# A nanobody against a DRTGG domain-containing protein

The binder covers a surface of helices and loops on a DRTGG domain-containing protein from a Spirochaetaceae bacterium. Methionine and leucine side chains make the helical part largely nonpolar, while the loops present aspartates and exposed backbone. The binder is a 126-residue nanobody, numbered sequentially rather than by an antibody scheme. All structures and outcomes here are model predictions, with nothing measured in the lab.

Target sequence: MTVEEIVKIVNGSIVTSTDISHNHAVSYGFASDLMSDVLTVTADQVLLITGLSNAQTVRTAMMSDIHVVLFGRNKKVTAEMRSLAEQNEIVLLSTAYSVFRAAGELYRAGLKPIF

Starting nanobody: QVQLVESGGGLVQAGDSLRLSCAASGRNFDIIATAWFRQAPGKEREFVAAIGRSGVFTYYADSVRGRFTISKDNAKNTVNLRMNSLKSEDTAIYYCAAKARLYDSSGNPLRKEFYWGQGTQVTVSS

Backbone model:
Amino acid sequence: MTVEEIVKIVNGSIVTSTDISHNHAVSYGFASDLMSDVLTVTADQVLLITGLSNAQTVRTAMMSDIHVVLFGRNKKVTAEMRSLAEQNEIVLLSTAYSVFRAAGELYRAGLKPIF
Amino acid sequence: QVQLVESGGGLVQAGDSLRLSCAASGRNFDIIATAWFRQAPGKEREFVAAIGRSGVFTYYADSVRGRFTISKDNAKNTVNLRMNSLKSEDTAIYYCAAKARLYDSSGNPLRKEFYWGQGTQVTVSS
Repeated sequence: MTVEEIVKIVNGSIVTSTDISHNHAVSYGFASDLMSDVLTVTADQVLLITGLSNAQTVRTAMMSDIHVVLFGRNKKVTAEMRSLAEQNEIVLLSTAYSVFRAAGELYRAGLKPIF
Repeated sequence: QVQLVESGGGLVQAGDSLRLSCAASGRNFDIIATAWFRQAPGKEREFVAAIGRSGVFTYYADSVRGRFTISKDNAKNTVNLRMNSLKSEDTAIYYCAAKARLYDSSGNPLRKEFYWGQGTQVTVSS
């Protein structure tokens, strides 16, 4: 699933200027606001879906080799978050959908669960 | 395979400090992130702190922020948890955990795995 497909499915937007490549394609979804659980993820090609929009979420994605993060409910994405993500080849996405709705629509569209 | 060994646990009084260490050993791996978890009697294991590959990025549970410091010693290949201002609520078995990328003998990357140490007891008396 490409970044463009994700954005279309969740009626979202790309909020970083990171160059999008095949490295940003995802096969798995993981929805969580608990960053300690995100740290335990070992799969590659993971989309993180979360309502927790802060710089620490971006750092946790980095520590987990997660390169695509979707924030629900139009949570604010700060300049610090964008800069950190862009420096580390992470694409940040935003949607008005709740985490549950975003995860549900993506799951229905073929995104696989980790657990 | 990767083996993690914790050290530095013990019995201390409230307000005291302790330093835990986690050493990783084995062949053909690269540590992506290291974390400390803890488990008190009758409770579920909970996250304490994590540190990334470079040692620059850190993350702390709210219950320990400002009291605990995670750091990495790249020369010794160890991760340390400095625990200051200890409270009775900090009494637990502390587990080191690490996410590692495995490699074959030719240096080709294999899958990532998550490893756990055996744990070290920390007891904080009033």

Each candidate mutates the parent, meaning the best nanobody so far, and is compared with it. Mutated residues always belong to the binder, and the residues they contact belong to the target.

## Around the target's Thr40 and Asp65

The first candidate changes isoleucine 32 to tyrosine, alanine 50 to methionine and phenylalanine 114 to tryptophan. Ile32 in CDR1 grazes Met63 and Asp65, Ala50 in CDR2 grazes Leu39, and Phe114 in CDR3 rests on Thr40. In the prediction, this variant behaves as a severely compromised binder. The model cannot place it reliably. Every replacement is larger, so crowding is plausible, but no single mutation can be blamed.

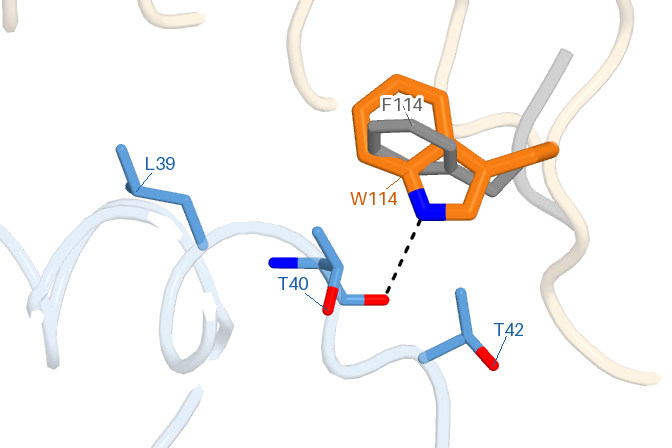
Phenylalanine 114 to tryptophan near the target's Leu39, Thr40 and Thr42, with the old side chain gray, the new one orange and target residues blue. Dashes in these pictures mark polar contacts in a single prediction; some don't hold up in repeat predictions, and the text doesn't count them.

The next changes isoleucine 32 to arginine and phenylalanine 114 to methionine, again beside Asp65 and Thr40. Its predicted affinity is higher than the parent's. Arg32 forms a salt bridge with Asp65, Met114 lies against Thr42, and the binder's Lys99 also gains contact with Thr42. Charge pairing and a more flexible side chain may both help. Both mutations carry forward.

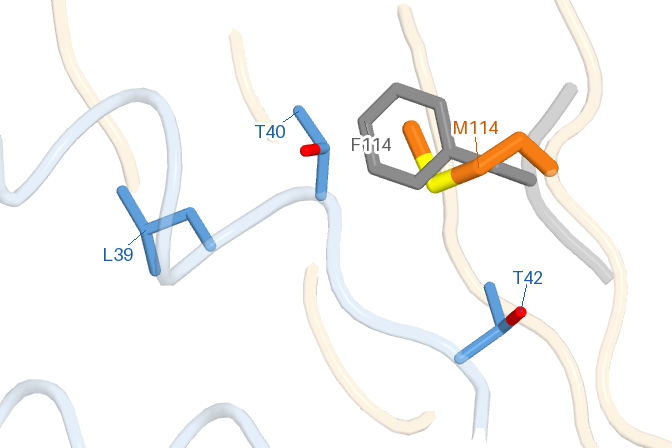
Phenylalanine 114 to methionine, with the target's Leu39, Thr40 and Thr42.

Isoleucine 51 to tryptophan comes with lysine 112 to threonine. Ile51 brushes Met63, while Lys112 lies against Thr42 and forms salt bridges with Asp44 and Asp65. Modelling suggests much poorer binding. No dependable complex emerges, and either the added bulk or the lost charge could be responsible.

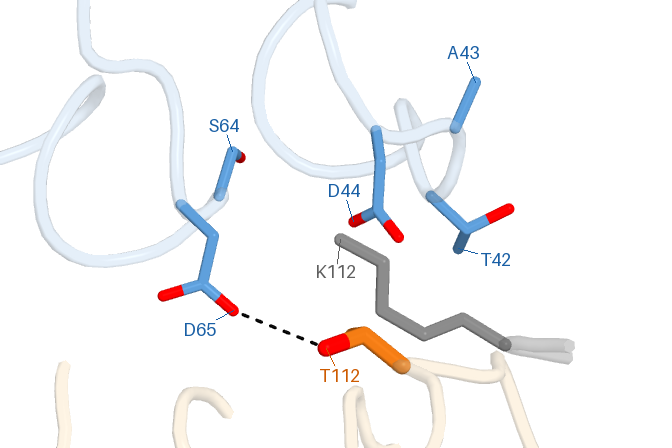
Lysine 112 to threonine, with the target's Thr42, Asp44 and Asp65.

## The helical patch around the target's Met63

Phenylalanine 57 to tryptophan alters a CDR2 residue lying against Arg59, Met62 and Leu84. The variant is predicted to be a weaker binder. Trp57 touches the same residues, so the contacts do not explain the decline.

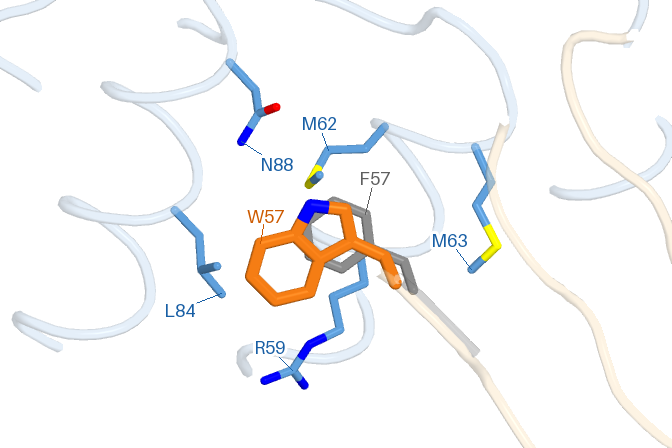
Phenylalanine 57 to tryptophan, with the target's Arg59, Met62 and Leu84.

Alanine 33 to leucine enlarges a CDR1 residue that rests on Met63. Computed affinity appears higher than the parent's. Leu33 reaches both Leu39 and Met63, and the binder's Phe57 gains contact with Met63. The binder's Ala50 loses its packing with Leu39, and its Lys99 loses a hydrogen bond to Ser64. Better filling of this nonpolar patch probably outweighs those losses, and Leu33 joins the parent.

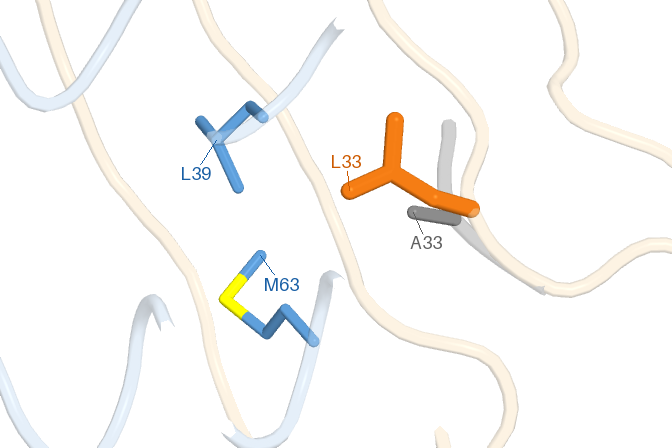
Alanine 33 to leucine, with the target's Leu39 and Met63.

## CDR3 and the target's loops

Lysine 99 to tyrosine is paired with glutamate 113 to threonine. Lys99 donates hydrogen bonds to the backbone of Leu39 and Val41 and lies against Thr40 and Thr42, while Glu113 only skims Thr42. The calculation points to far poorer binding. The complex is left unresolved. A rigid ring may fit badly where lysine reaches the backbone, though the mutations are not separated.

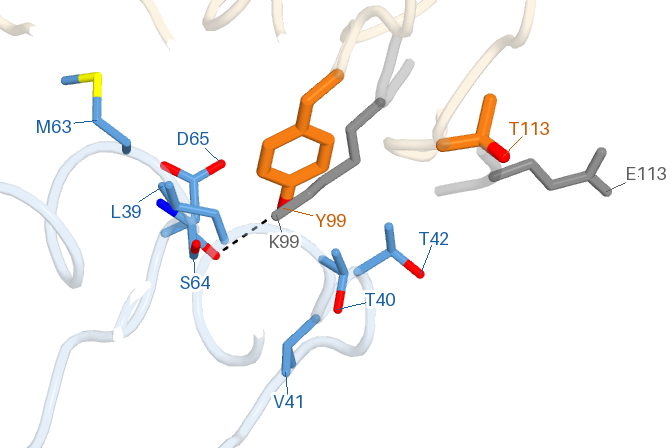
Lysine 99 to tyrosine and glutamate 113 to threonine, with the target's Leu39, Val41 and Thr42.

Lysine 112 to tyrosine, on its own, replaces the side chain that touches Thr42 and pairs with Asp44 and Asp65. The model treats this variant as a greatly weakened binder. Tyr112 keeps the Thr42 contact and hydrogen-bonds to Asp65, while the binder's Met114 shifts from Thr42 to Thr40. In these surroundings, neutral contacts apparently cannot make up for the salt bridges.

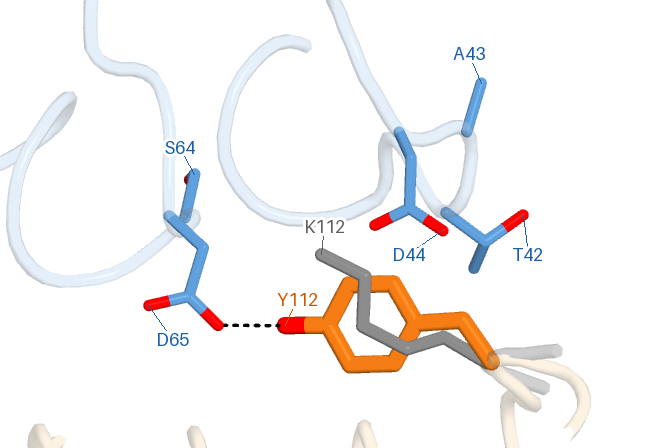
Lysine 112 to tyrosine, with the target's Thr42, Asp44 and Asp65.

Another candidate combines phenylalanine 57 to leucine, lysine 99 to alanine and lysine 112 to tyrosine. Phe57 covers Arg59, Met62 and Met63, Lys99 holds the backbone of Leu39 and Val41, and Lys112 pairs with Asp44 and Asp65. Its affinity is expected to exceed the parent's, and all three mutations carry forward.

Leu57 keeps the phenylalanine's contacts, and Ala99 only grazes Thr42. Tyr112 lies along Thr42, Ala43 and Asp44, with a backbone hydrogen bond to Thr42. The binder's Arg32 trades its Asp65 salt bridge for hydrogen bonds to the backbone of Leu39, Val41 and Met63, and its Leu33 loses contact with Met63. Shortening residue 99 seems to let the arginine take over the lysine's role. Since Tyr112 alone fares badly, its value here depends on one or both accompanying mutations.

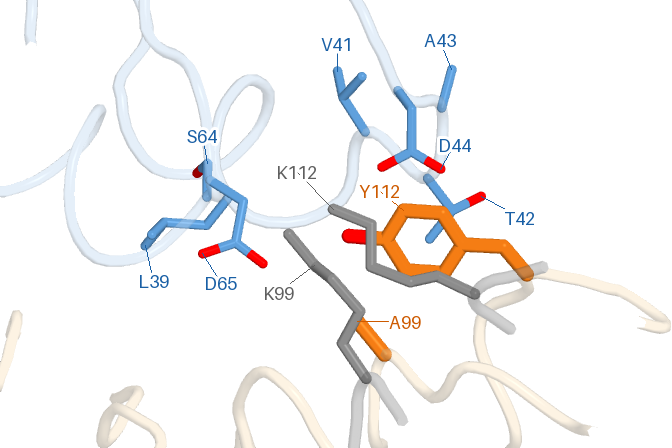
Lysine 112 to tyrosine and lysine 99 to alanine, with the target's Leu39, Val41, Thr42, Ala43 and Asp44.

## CDR1, CDR2 and the target's exposed backbone

Asparagine 28 to glycine, arginine 32 to isoleucine and threonine 58 to serine come together. Asn28 has no lasting target contact, and Thr58 brushes Gln56 and Met63. Besides its backbone hydrogen bonds, Arg32 lies against Met63, Ser64 and Asp65. Predictions indicate much poorer binding. Gly28 and Ser58 leave their contacts unchanged, but Ile32 only grazes Met63 and Asp65, and the binder's Tyr112 loses contact with Asp44. The missing hydrogen bonds are the likeliest cause.

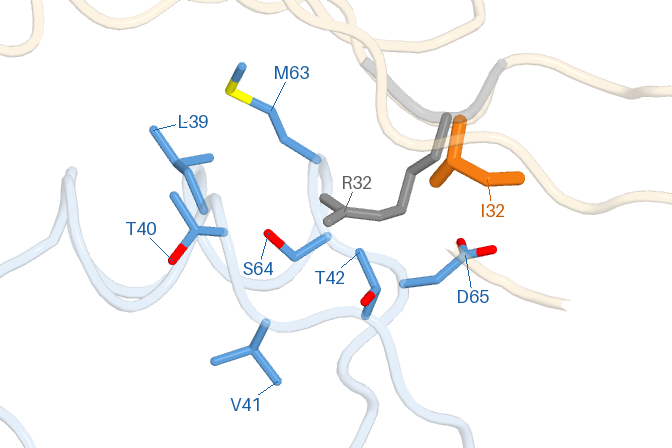
Arginine 32 to isoleucine, with the target's Leu39, Val41, Met63 and Asp65.

Arginine 32 to isoleucine next accompanies isoleucine 51 to valine and glutamate 113 to alanine. Alongside the backbone-bonded arginine, Ile51 lightly touches Met63 and Glu113 lightly touches Thr42. The variant comes out as a badly compromised binder in the model. Its placement is uncertain, so no new contacts can be described.

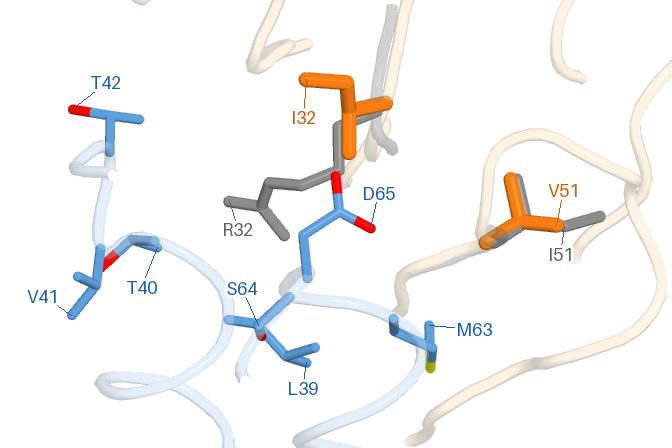
Arginine 32 to isoleucine and isoleucine 51 to valine, overlaid on the parent's pose near the target's Leu39, Val41 and Met63.

A related candidate has arginine 32 to isoleucine, threonine 58 to serine and glutamate 113 to alanine. It alters the same backbone-bonded residue and the light contacts with Gln56, Met63 and Thr42. Predicted affinity is far below the parent's. Again no reliable arrangement appears, and suspicion falls on the shared loss of arginine.

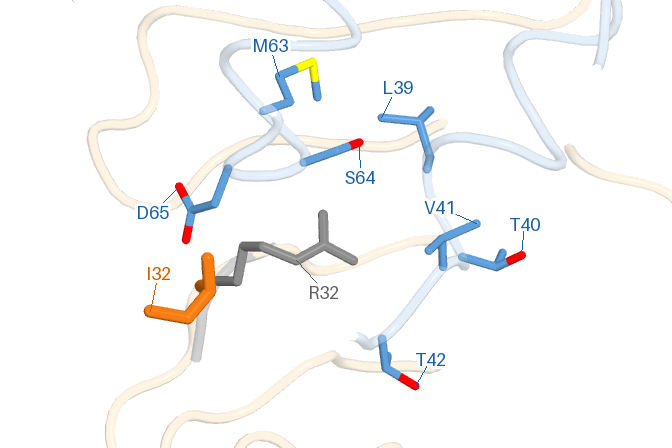
Arginine 32 to isoleucine, overlaid on the parent's pose near the target's Leu39, Val41 and Met63.

Threonine 58 to serine alone removes a methyl group from a residue skimming Gln56 and Met63. Modelling suggests essentially unchanged binding. Ser58 still grazes Met63, so the methyl seems to contribute little. The parent keeps Thr58.

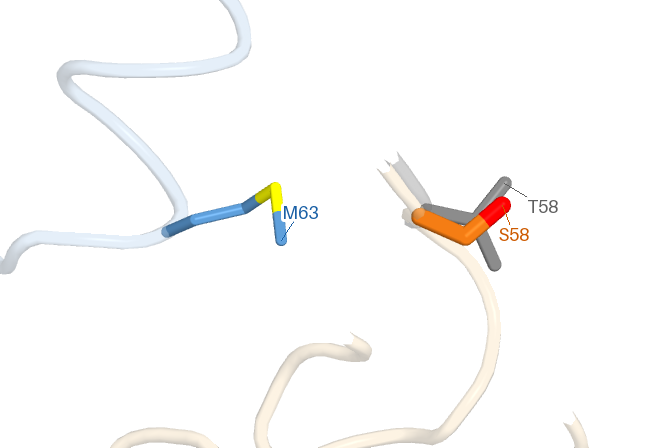
Threonine 58 to serine, with the target's Met63.

Arginine 32 to isoleucine, isoleucine 51 to valine and threonine 58 to serine together alter three residues near Met63, of which only Arg32 bonds to its backbone. This variant is modelled as a much weaker binder. Val51 and Ser58 still brush Met63, Ile32 makes only faint contact with Met63, Ser64 and Asp65, and the binder's Tyr112 again loses Asp44. Isoleucine's side chain cannot donate hydrogen bonds, which probably explains the drop.

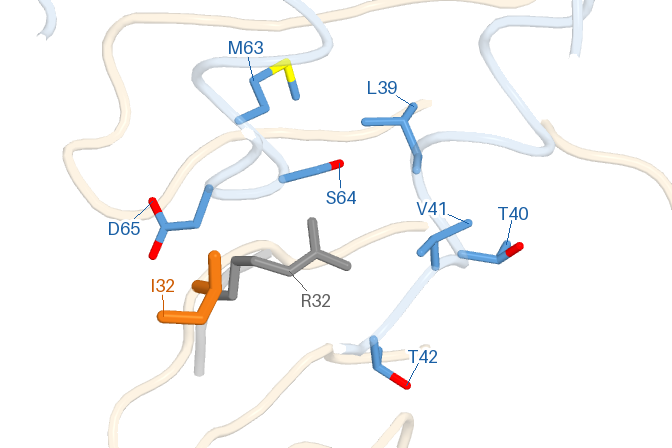
Arginine 32 to isoleucine, with the target's Leu39, Val41, Met63 and Ser64.

Arginine 32 to isoleucine is then paired only with threonine 58 to serine, changing the backbone-bonded residue and the light contact with Gln56 and Met63. Computed affinity falls far short of the parent's. The model finds no settled complex. Because Ser58 alone is neutral, this comparison points to position 32. The starting design has Ile32, but it also has Lys99 to bond with the backbone of Leu39 and Val41.

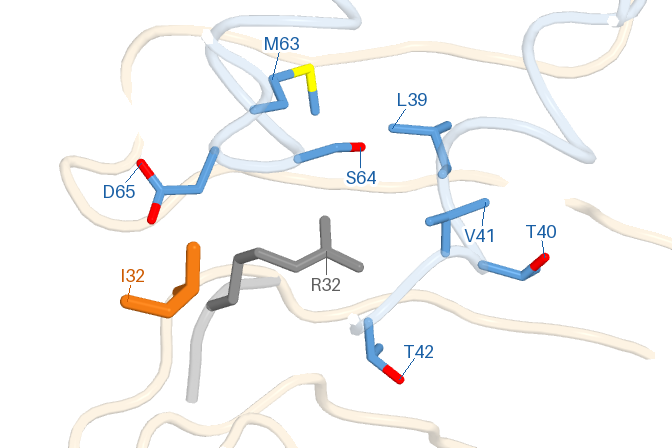
Arginine 32 to isoleucine, with the target's Leu39, Val41, Met63 and Asp65.

## Across the target's loops and helices

One candidate changes arginine 32 to methionine, alanine 50 to tyrosine and arginine 101 to threonine. Arg32 holds the target's backbone, Ala50 grazes Leu39 and Met63, and Arg101 forms salt bridges with Asp44 and Asp65. The prediction is for much poorer binding. No trustworthy structure results. Lost hydrogen bonds, lost charge and crowding at position 50 could each contribute.

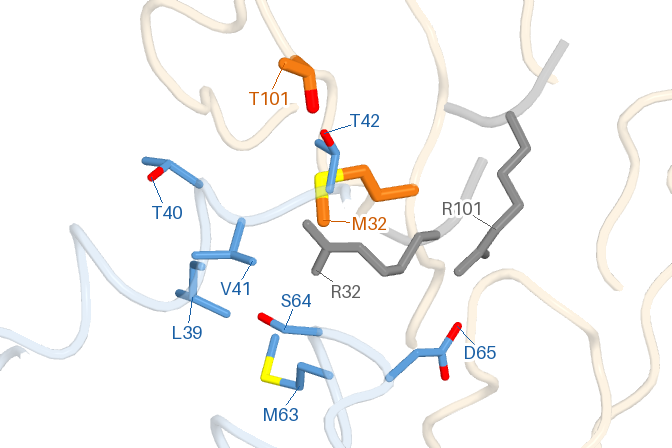
Arginine 32 to methionine and arginine 101 to threonine, with the target's Leu39, Val41, Met63 and Asp65.

Tyrosine 59 to tryptophan changes a CDR2 residue nestled against Met35, Ser36, Leu39 and Gln56. The variant is expected to be a severely impaired binder. It cannot be positioned with confidence, perhaps because the larger ring does not fit a site that tyrosine already fills.

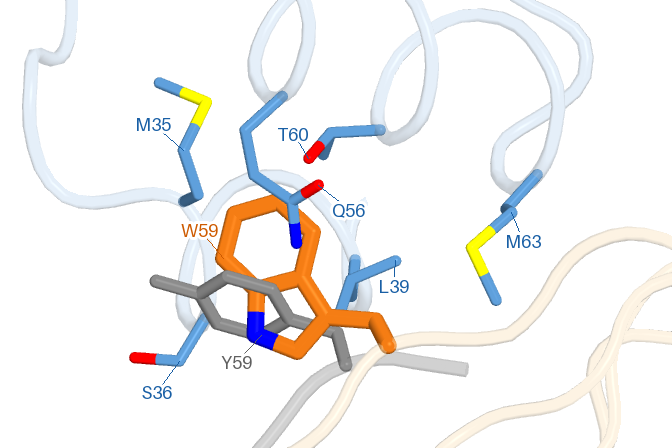
Tyrosine 59 to tryptophan, with the target's Met35, Ser36, Leu39 and Gln56.

Arginine 32 to lysine comes with alanine 99 to histidine. Arg32 bonds to the backbone of Leu39, Val41 and Met63, and Ala99 skims Thr42. Modelled affinity is far lower than the parent's. The binding geometry stays undetermined. Lysine keeps the charge but lacks arginine's broad spread of hydrogen-bond donors, and histidine may crowd the site; either could account for the result.

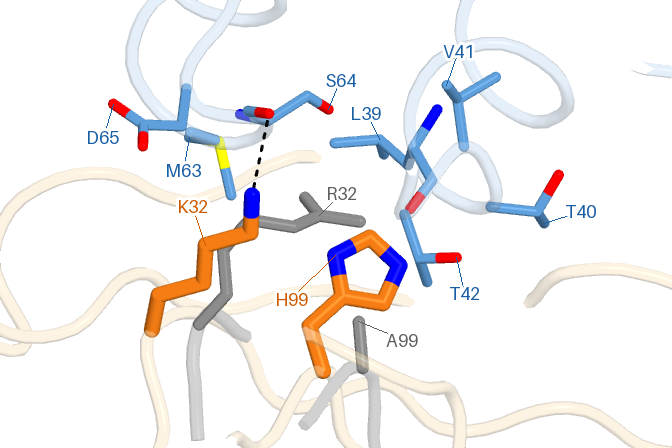
Arginine 32 to lysine and alanine 99 to histidine, with the target's Leu39, Val41, Thr42 and Met63.

## The whole interface

The best design carries Arg32, Leu33, Leu57, Ala99, Tyr112 and Met114. It is predicted to bind far better than the starting nanobody, and its interface is modelled with confidence.

Final nanobody: QVQLVESGGGLVQAGDSLRLSCAASGRNFDIRLTAWFRQAPGKEREFVAAIGRSGVLTYYADSVRGRFTISKDNAKNTVNLRMNSLKSEDTAIYYCAAAARLYDSSGNPLRYEMYWGQGTQVTVSS

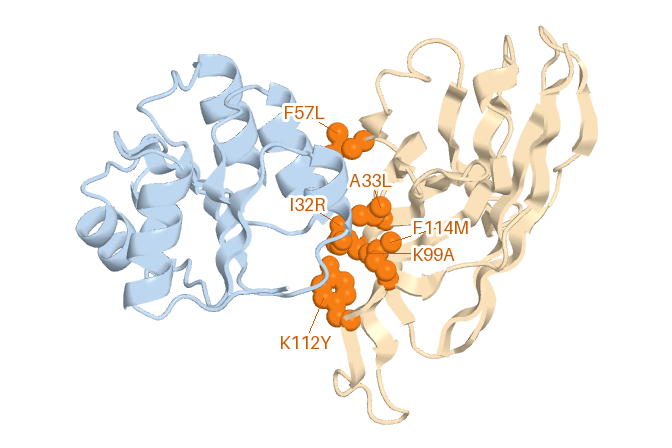
The final complex, with the target pale blue, the binder pale orange and the side chains that differ from the start as orange spheres.

The predictions favor arginine at binder position 32, donating hydrogen bonds to the backbone of the target's Leu39, Val41 and Met63, together with a small residue at 99. Positive charge also suits the target's aspartates: the binder's Arg101 pairs with Asp44 and Asp65, and its Arg53 with Asp65, although neither is tested alone.

The helices favor moderately sized, largely nonpolar side chains. The binder's Leu33 meets Leu39, its Leu57 covers Arg59, Met62 and Met63, and its Tyr59 sits against Met35, Ser36, Leu39 and Gln56. Framework residues Phe47 and Phe37 add packing against Leu39 and Thr40, respectively. Along the target's Thr42 loop, the favored binder residues are Met114 and Tyr112, the tyrosine only alongside Ala99 and Leu57. Position 58 accepts threonine or serine.

The predictions argue against tryptophan at binder positions 57 and 59, against replacing Lys112 with tyrosine in isolation, and against giving up Arg32 once Lys99 is gone.